# Nanobody design against a rhodanese domain-containing protein

The target is a rhodanese domain-containing protein from Pezizomycotina.

Target sequence: MATEAATPAPAQETPWHEAFPAPKTKAAGISRSEVLGWLKDAPKKTAAVDFVLVDLRKADHEGGTISTSINLPAQSLYPSIATLYAIFKQAGVKKVIWYCGSSLGRGTRASGWFADYILEKEGEGAAGIQSLVLEGGIKGWVRAGEEYVSQVVGYEASAWKSTESA

Starting nanobody, numbered sequentially: QVQLVESGGGLVQAGGSLRLSCAASGRTSRIYVMGWFRQAPGKERDIVAAIDYSGEYKYYADSVKGRFTISRDNAKNTVYLQMNSLKPEDTAVYYCNAEYDSYYYDVYYESWGQGTQVTVSS

All structures and outcomes here are computed predictions, not measurements.

## 1. N97D + E99I

Both edits fall in CDR3. The starting design, the first incumbent, has no reliable pose, so neither old residue has known contacts. If N97D + E99I is made, the binder is predicted to bind worse. The variant also lacks a reliable pose, leaving the loss unexplained.

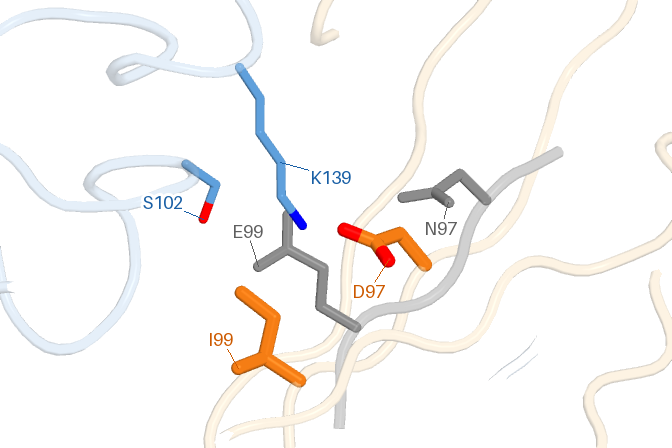
N97D + E99I near target Ser102 and Lys139, with old side chains gray, new ones orange and target residues blue. Dashes in these pictures mark polar contacts in a single prediction; the text counts only contacts that most of the models share.

## 2. K58T + Y103V

Binder Lys58 (CDR2) and Tyr103 (CDR3) likewise have no assignable contacts. The modeled complex suggests that the pair tightens binding, and it becomes the incumbent. A credible pose emerges, with Thr58 grazing target Leu104 and Val103 against target Glu13. Smaller side chains may let the loops settle, though either edit could be responsible.

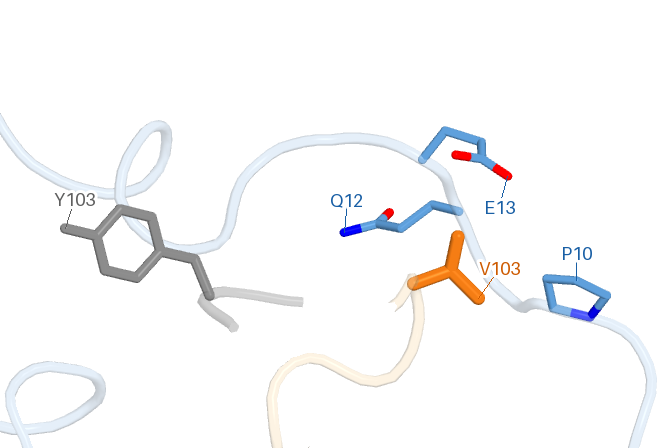
Y103V near target Pro10, Gln12 and Glu13, with the old binder laid onto the new pose.

## 3. V33T + Y109R

Binder Val33 (CDR1) rests on target Leu104, and Tyr109 (CDR3) on target Ala2. Against the incumbent, predicted binding comes out worse. The pose becomes uncertain, perhaps because both edits put more polar groups against nonpolar partners.

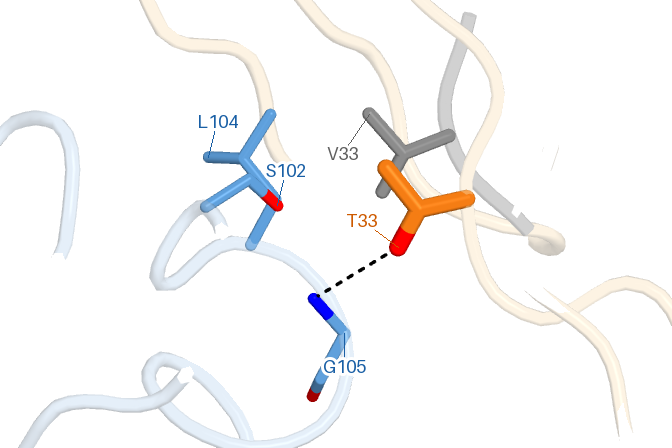
V33T near target Ser102, Leu104 and Gly105.

## 4. A50K + D106Q

Binder Ala50 (CDR2) touches target Leu104, while Asp106 (CDR3) forms a salt bridge with target Lys58. On predicted binding, the incumbent has a large advantage. No dependable pose remains. Burying a lysine's charge against Leu104 is a plausible cause, although Gln106 also gives up the charge pairing.

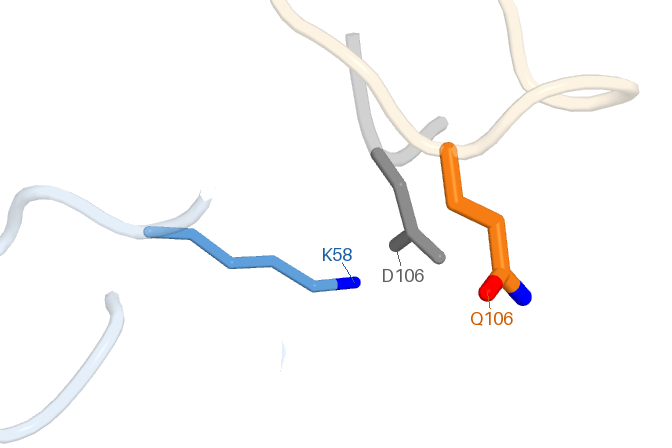
D106Q near target Lys58.

## 5. Y59K + Y104F

Binder Tyr59 (CDR2) lies across target Leu104, Glu135 and Gly136, and Tyr104 (CDR3) meets target Pro10. The pair underperforms the incumbent in predicted binding, and the model cannot place it reliably. Losing the flat ring at 59 seems more disruptive than losing a hydroxyl at 104, but the effects are not separated.

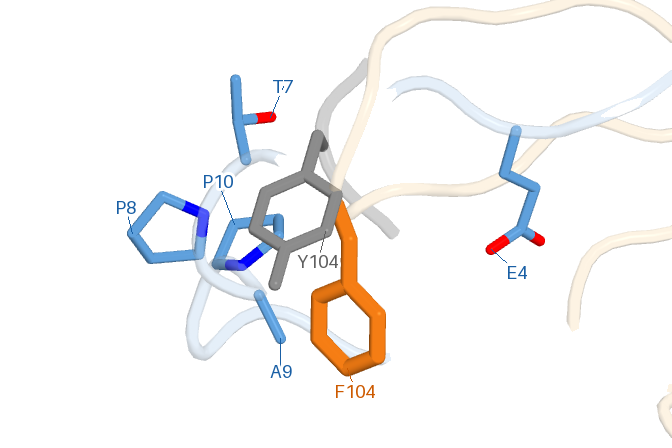
Y104F near target Pro8, Ala9 and Pro10.

## 6. R27E + D101T

Binder Arg27 (CDR1) has no lasting contact, and Asp101 (CDR3) only brushes target Trp16. With these edits, the binder is expected to bind about equally well, so the incumbent stays.

Neither new residue engages the target steadily. Binder Glu99 gains contact with target Lys139, and Tyr105 with Glu13 and Thr14, while Arg30 loses a hydrogen bond and Asp106 its salt bridge. These changes may cancel.

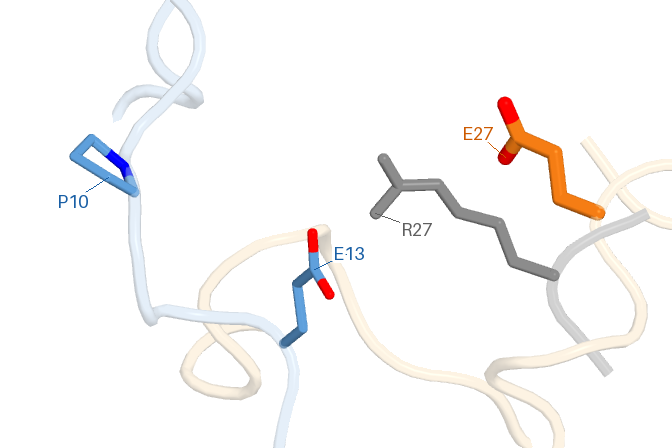
R27E near target Pro10 and Glu13.

## 7. Y57K + Y108E

Binder Tyr57 (CDR2) sits against target Lys26 and Thr108, and Tyr108 (CDR3) against target Asp60 and Arg106. Modeling suggests that the pair loosens binding greatly. The pose is no longer trustworthy. Two broad packing surfaces are removed, and each new charge could meet a like charge, at Lys26 and Asp60 respectively.

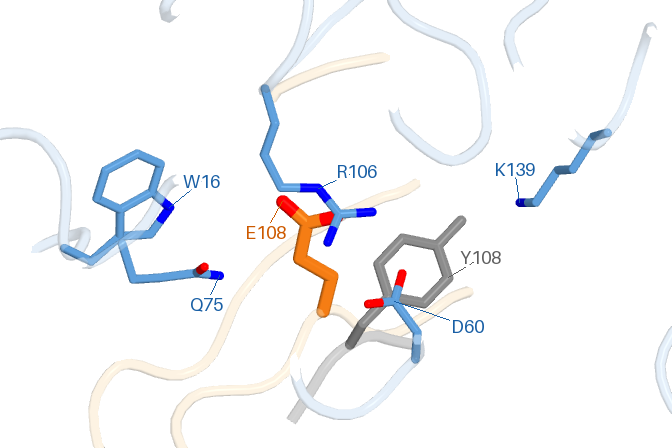
Y108E near target Trp16, Asp60 and Arg106.

## 8. A50L + E110D

Binder Ala50 contacts target Leu104, and Glu110 (CDR3) pairs with target Lys139. Predicted binding comes out far better, making this variant the incumbent.

Leu50 reaches both Ser102 and Leu104, while Asp110 keeps the salt bridge and also packs against Lys139. Binder Glu99 gains contact with Ser102, and Tyr59 leaves Leu104. Leucine probably fills space that alanine leaves empty, and the shorter acid may hold the lysine closer; the credit cannot be divided.

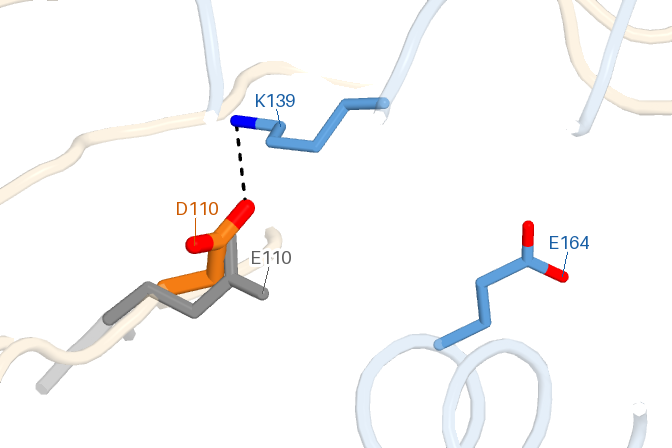
E110D near target Lys139 and Glu164.

## 9. Y32E

Binder Tyr32 (CDR1) leans on target Gly105. In predicted binding the advantage goes to the variant, which becomes the incumbent.

Glu32 only skims target His17, and binder Arg30 and Tyr105 lose contacts with target Glu13 and Gln12. The contacts do not explain the gain, though an acid may suit the nearby target arginines, Arg106 and Arg109.

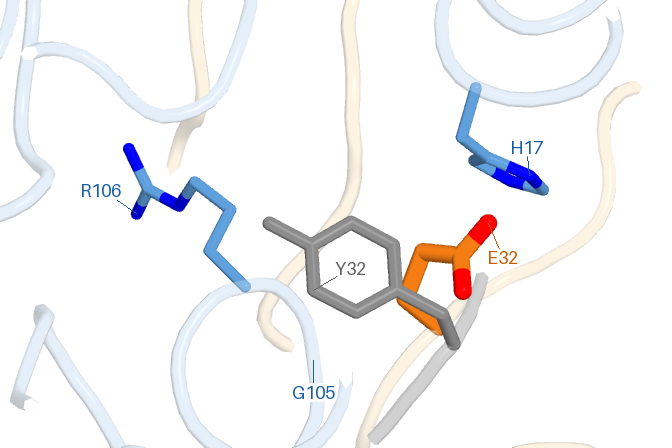
Y32E near target His17, Gly105 and Arg106.

## 10. V33P + D110M

Binder Val33 packs against target Leu104, and Asp110 bridges to target Lys139. The pair falls far short of the incumbent in predicted binding.

Pro33 and Met110 touch the same partners, but the salt bridge is gone and the pose shifts. Despite new contacts elsewhere, binder framework residues Phe37, Arg45 and Ile47 lose their packing on target Arg143, Glu164 and Gly136. The missing charge or a backbone constrained by proline could be responsible.

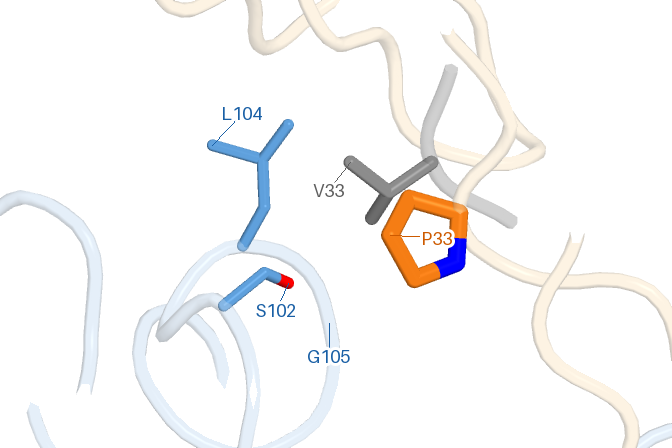
V33P near target Ser102, Leu104 and Gly105.

## 11. V103R

In the incumbent, binder Val103 rests on target Pro15. If V103R is made, the binder is predicted to bind far worse.

Arg103 touches Pro15 and His17 and makes a backbone hydrogen bond with Trp16. However, the pose shifts, and binder Glu44, Arg45 and Glu56 lose contacts with target Lys161, Glu164 and Lys26. The long side chain apparently fits only at the expense of the wider interface.

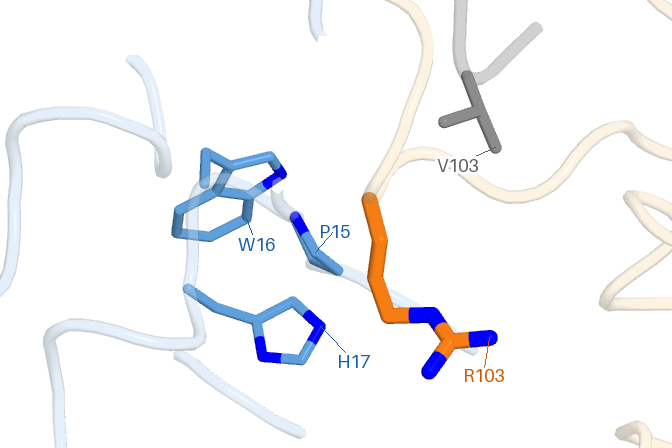
V103R near target Pro15, Trp16 and His17, with the old binder laid onto the new pose.

## 12. Y59F + N97D

Binder Tyr59 covers target Glu135 and Gly136, and Asn97 hydrogen-bonds to target Lys139. The modeled complex suggests essentially unchanged binding, so the incumbent stays.

Phe59 keeps both contacts, implying that the ring matters more than the hydroxyl. Asp97 forms a salt bridge with Lys139, which may add little because Asp110 already pairs with that lysine.

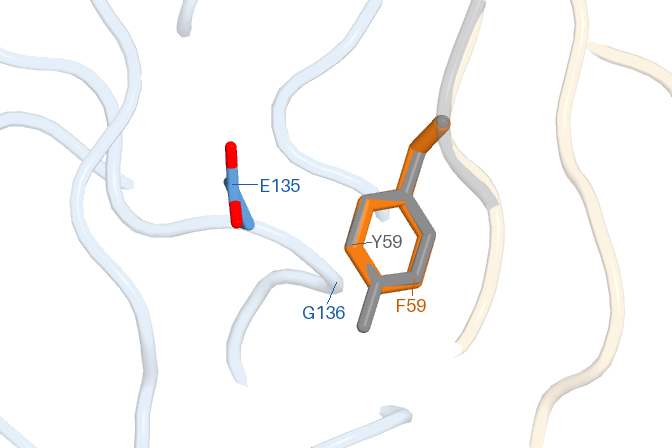
Y59F near target Glu135 and Gly136.

## 13. Y105I + Y108D

Binder Tyr105 (CDR3) has no persistent partner, whereas Tyr108 lies against target Asp60 and Arg106. Predicted binding comes out worse than the incumbent's.

Ile105 reaches target Ala59, but Asp108 holds no stable contact. The pose moves, adding some packing and breaking the bridge from binder Asp106 to target Lys58. As in step 7, an acid appears to be a poor substitute for the ring at 108.

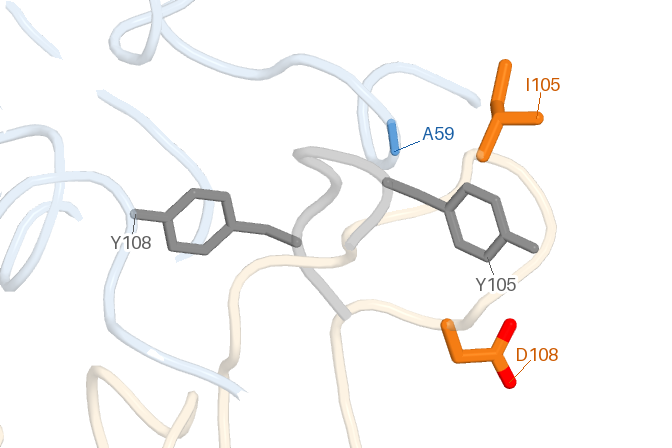
Y105I + Y108D near target Ala59, with the old binder laid onto the new pose.

## 14. V103Q + D110E

Binder Val103 contacts target Pro15, and Asp110 pairs with target Lys139. The incumbent holds a wide advantage in predicted binding.

Gln103 only grazes target Glu13, Thr14 and Pro15. Glu110 keeps the salt bridge, but binder Arg45 loses its bridge and packing with target Glu164. Both edits lengthen a side chain, and either may disturb a close fit.

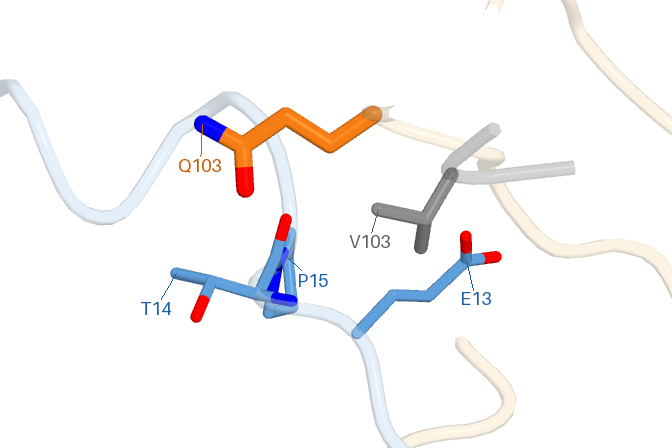
V103Q near target Glu13, Thr14 and Pro15.

## 15. D101Y + D106G

Binder Asp101 makes glancing contact with target Trp16, and Asp106 bridges to target Lys58. The pair outperforms the incumbent in predicted binding and replaces it.

Tyr101 packs against Trp16, while Gly106 has no steady partner. Binder Val33 gains contact with target Ser102, and Glu99 a salt bridge with target Arg106. Aromatic packing, added loop flexibility or both may outweigh the lost bridge to Lys58.

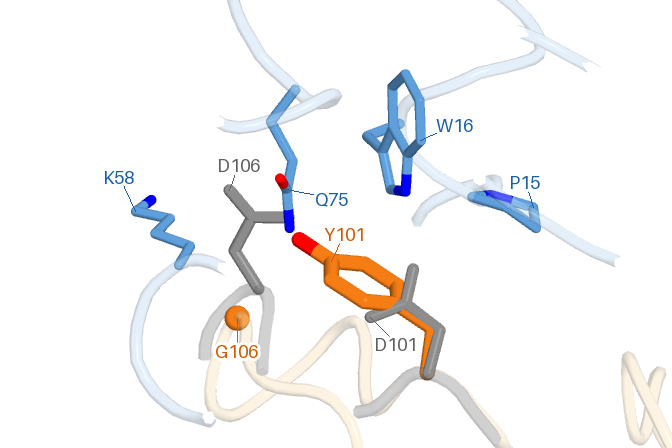
D101Y + D106G near target Trp16, Lys58 and Gln75.

## 16. Y108W + D110T

Binder Tyr108 hydrogen-bonds to target Trp16 and lies against Arg106, while Asp110 pairs with target Lys139. With these edits, the binder is expected to bind far worse.

Trp108 touches Trp16, Asp60 and Arg106 without the hydrogen bond, and Thr110 scarcely reaches Lys139. CDR1 gains contacts near the target's N-terminus, but binder Arg45 and Asp46 lose their salt bridges. Removing the acid at 110 is a likely cause, as in step 10, though the bulkier ring may contribute.

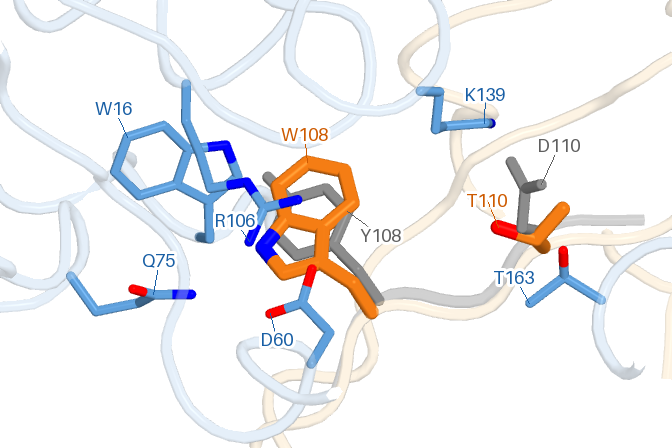
Y108W + D110T near target Trp16, Asp60, Arg106 and Lys139.

## 17. N97S + V103L

Binder Asn97 hydrogen-bonds to target Lys139, and Val103 now rests on target Glu13. Modeling suggests that the pair loosens binding.

Leu103 keeps its contact, but Ser97 has none that lasts. Despite gains elsewhere, binder Val33 and Leu50 both leave target Ser102. Serine may be too short to reach Lys139, and leucine may be too large for its site.

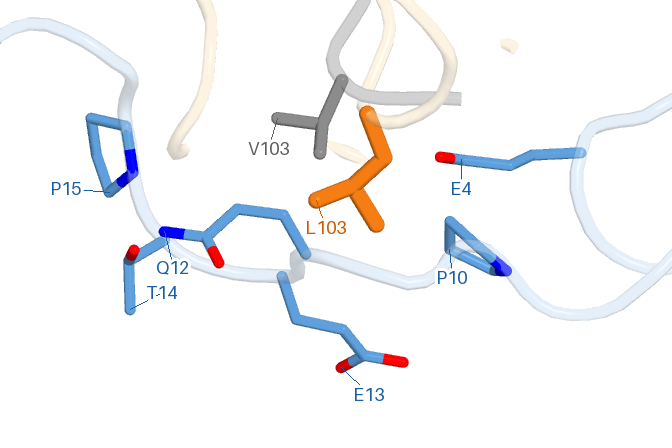
V103L near target Glu13, Thr14 and Pro15.

## What this target wants

The best design is the incumbent from step 15, carrying Y32E + A50L + K58T + D101Y + Y103V + D106G + E110D. It has a confidently modeled interface and is predicted to bind far better than the start.

Final sequence: QVQLVESGGGLVQAGGSLRLSCAASGRTSRIEVMGWFRQAPGKERDIVALIDYSGEYTYYADSVKGRFTISRDNAKNTVYLQMNSLKPEDTAVYYCNAEYYSVYYGVYYDSWGQGTQVTVSS

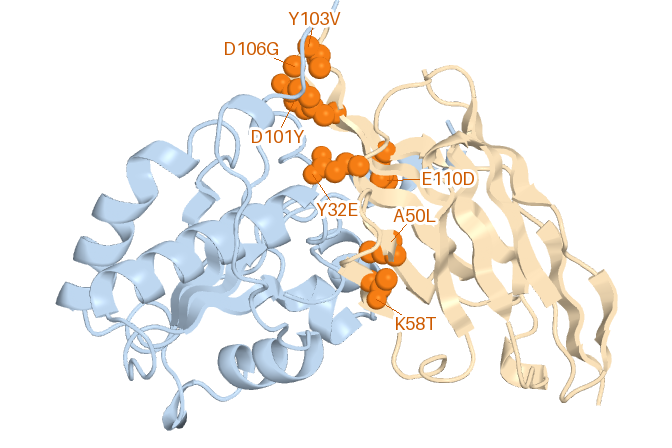
The final complex, with the target pale blue, the binder pale orange and side chains that differ from the start as orange spheres.

The predictions favor acids facing the target's basic residues. Binder Asp110 and Glu99 pair with Lys139, supported by a hydrogen bond from Asn97. Glu99 also reaches Arg106 and Ser102, and Glu32 now pairs with target Arg109.

They also favor nonpolar Val33 and Leu50 over target Ser102 and Leu104, and compact valine at binder 103. Aromatic rings suit binder 57 (against Lys26 and Thr108), 59 (Glu135 and Gly136), 101 (Trp16) and 108 (Trp16 and Arg106). The framework contributes too: Phe37 and Trp112 pack against target Arg143, while Arg45 and Asp46 bridge to target Glu164 and Arg32.

The predictions disfavor a neutral residue at binder 110, lysine at 50, 57 or 59, acids at 108 and longer side chains at 103. Of these, only Arg103 is tested alone, so the rest are inferred from paired edits. New local contacts are a poor trade when the framework loses its hold.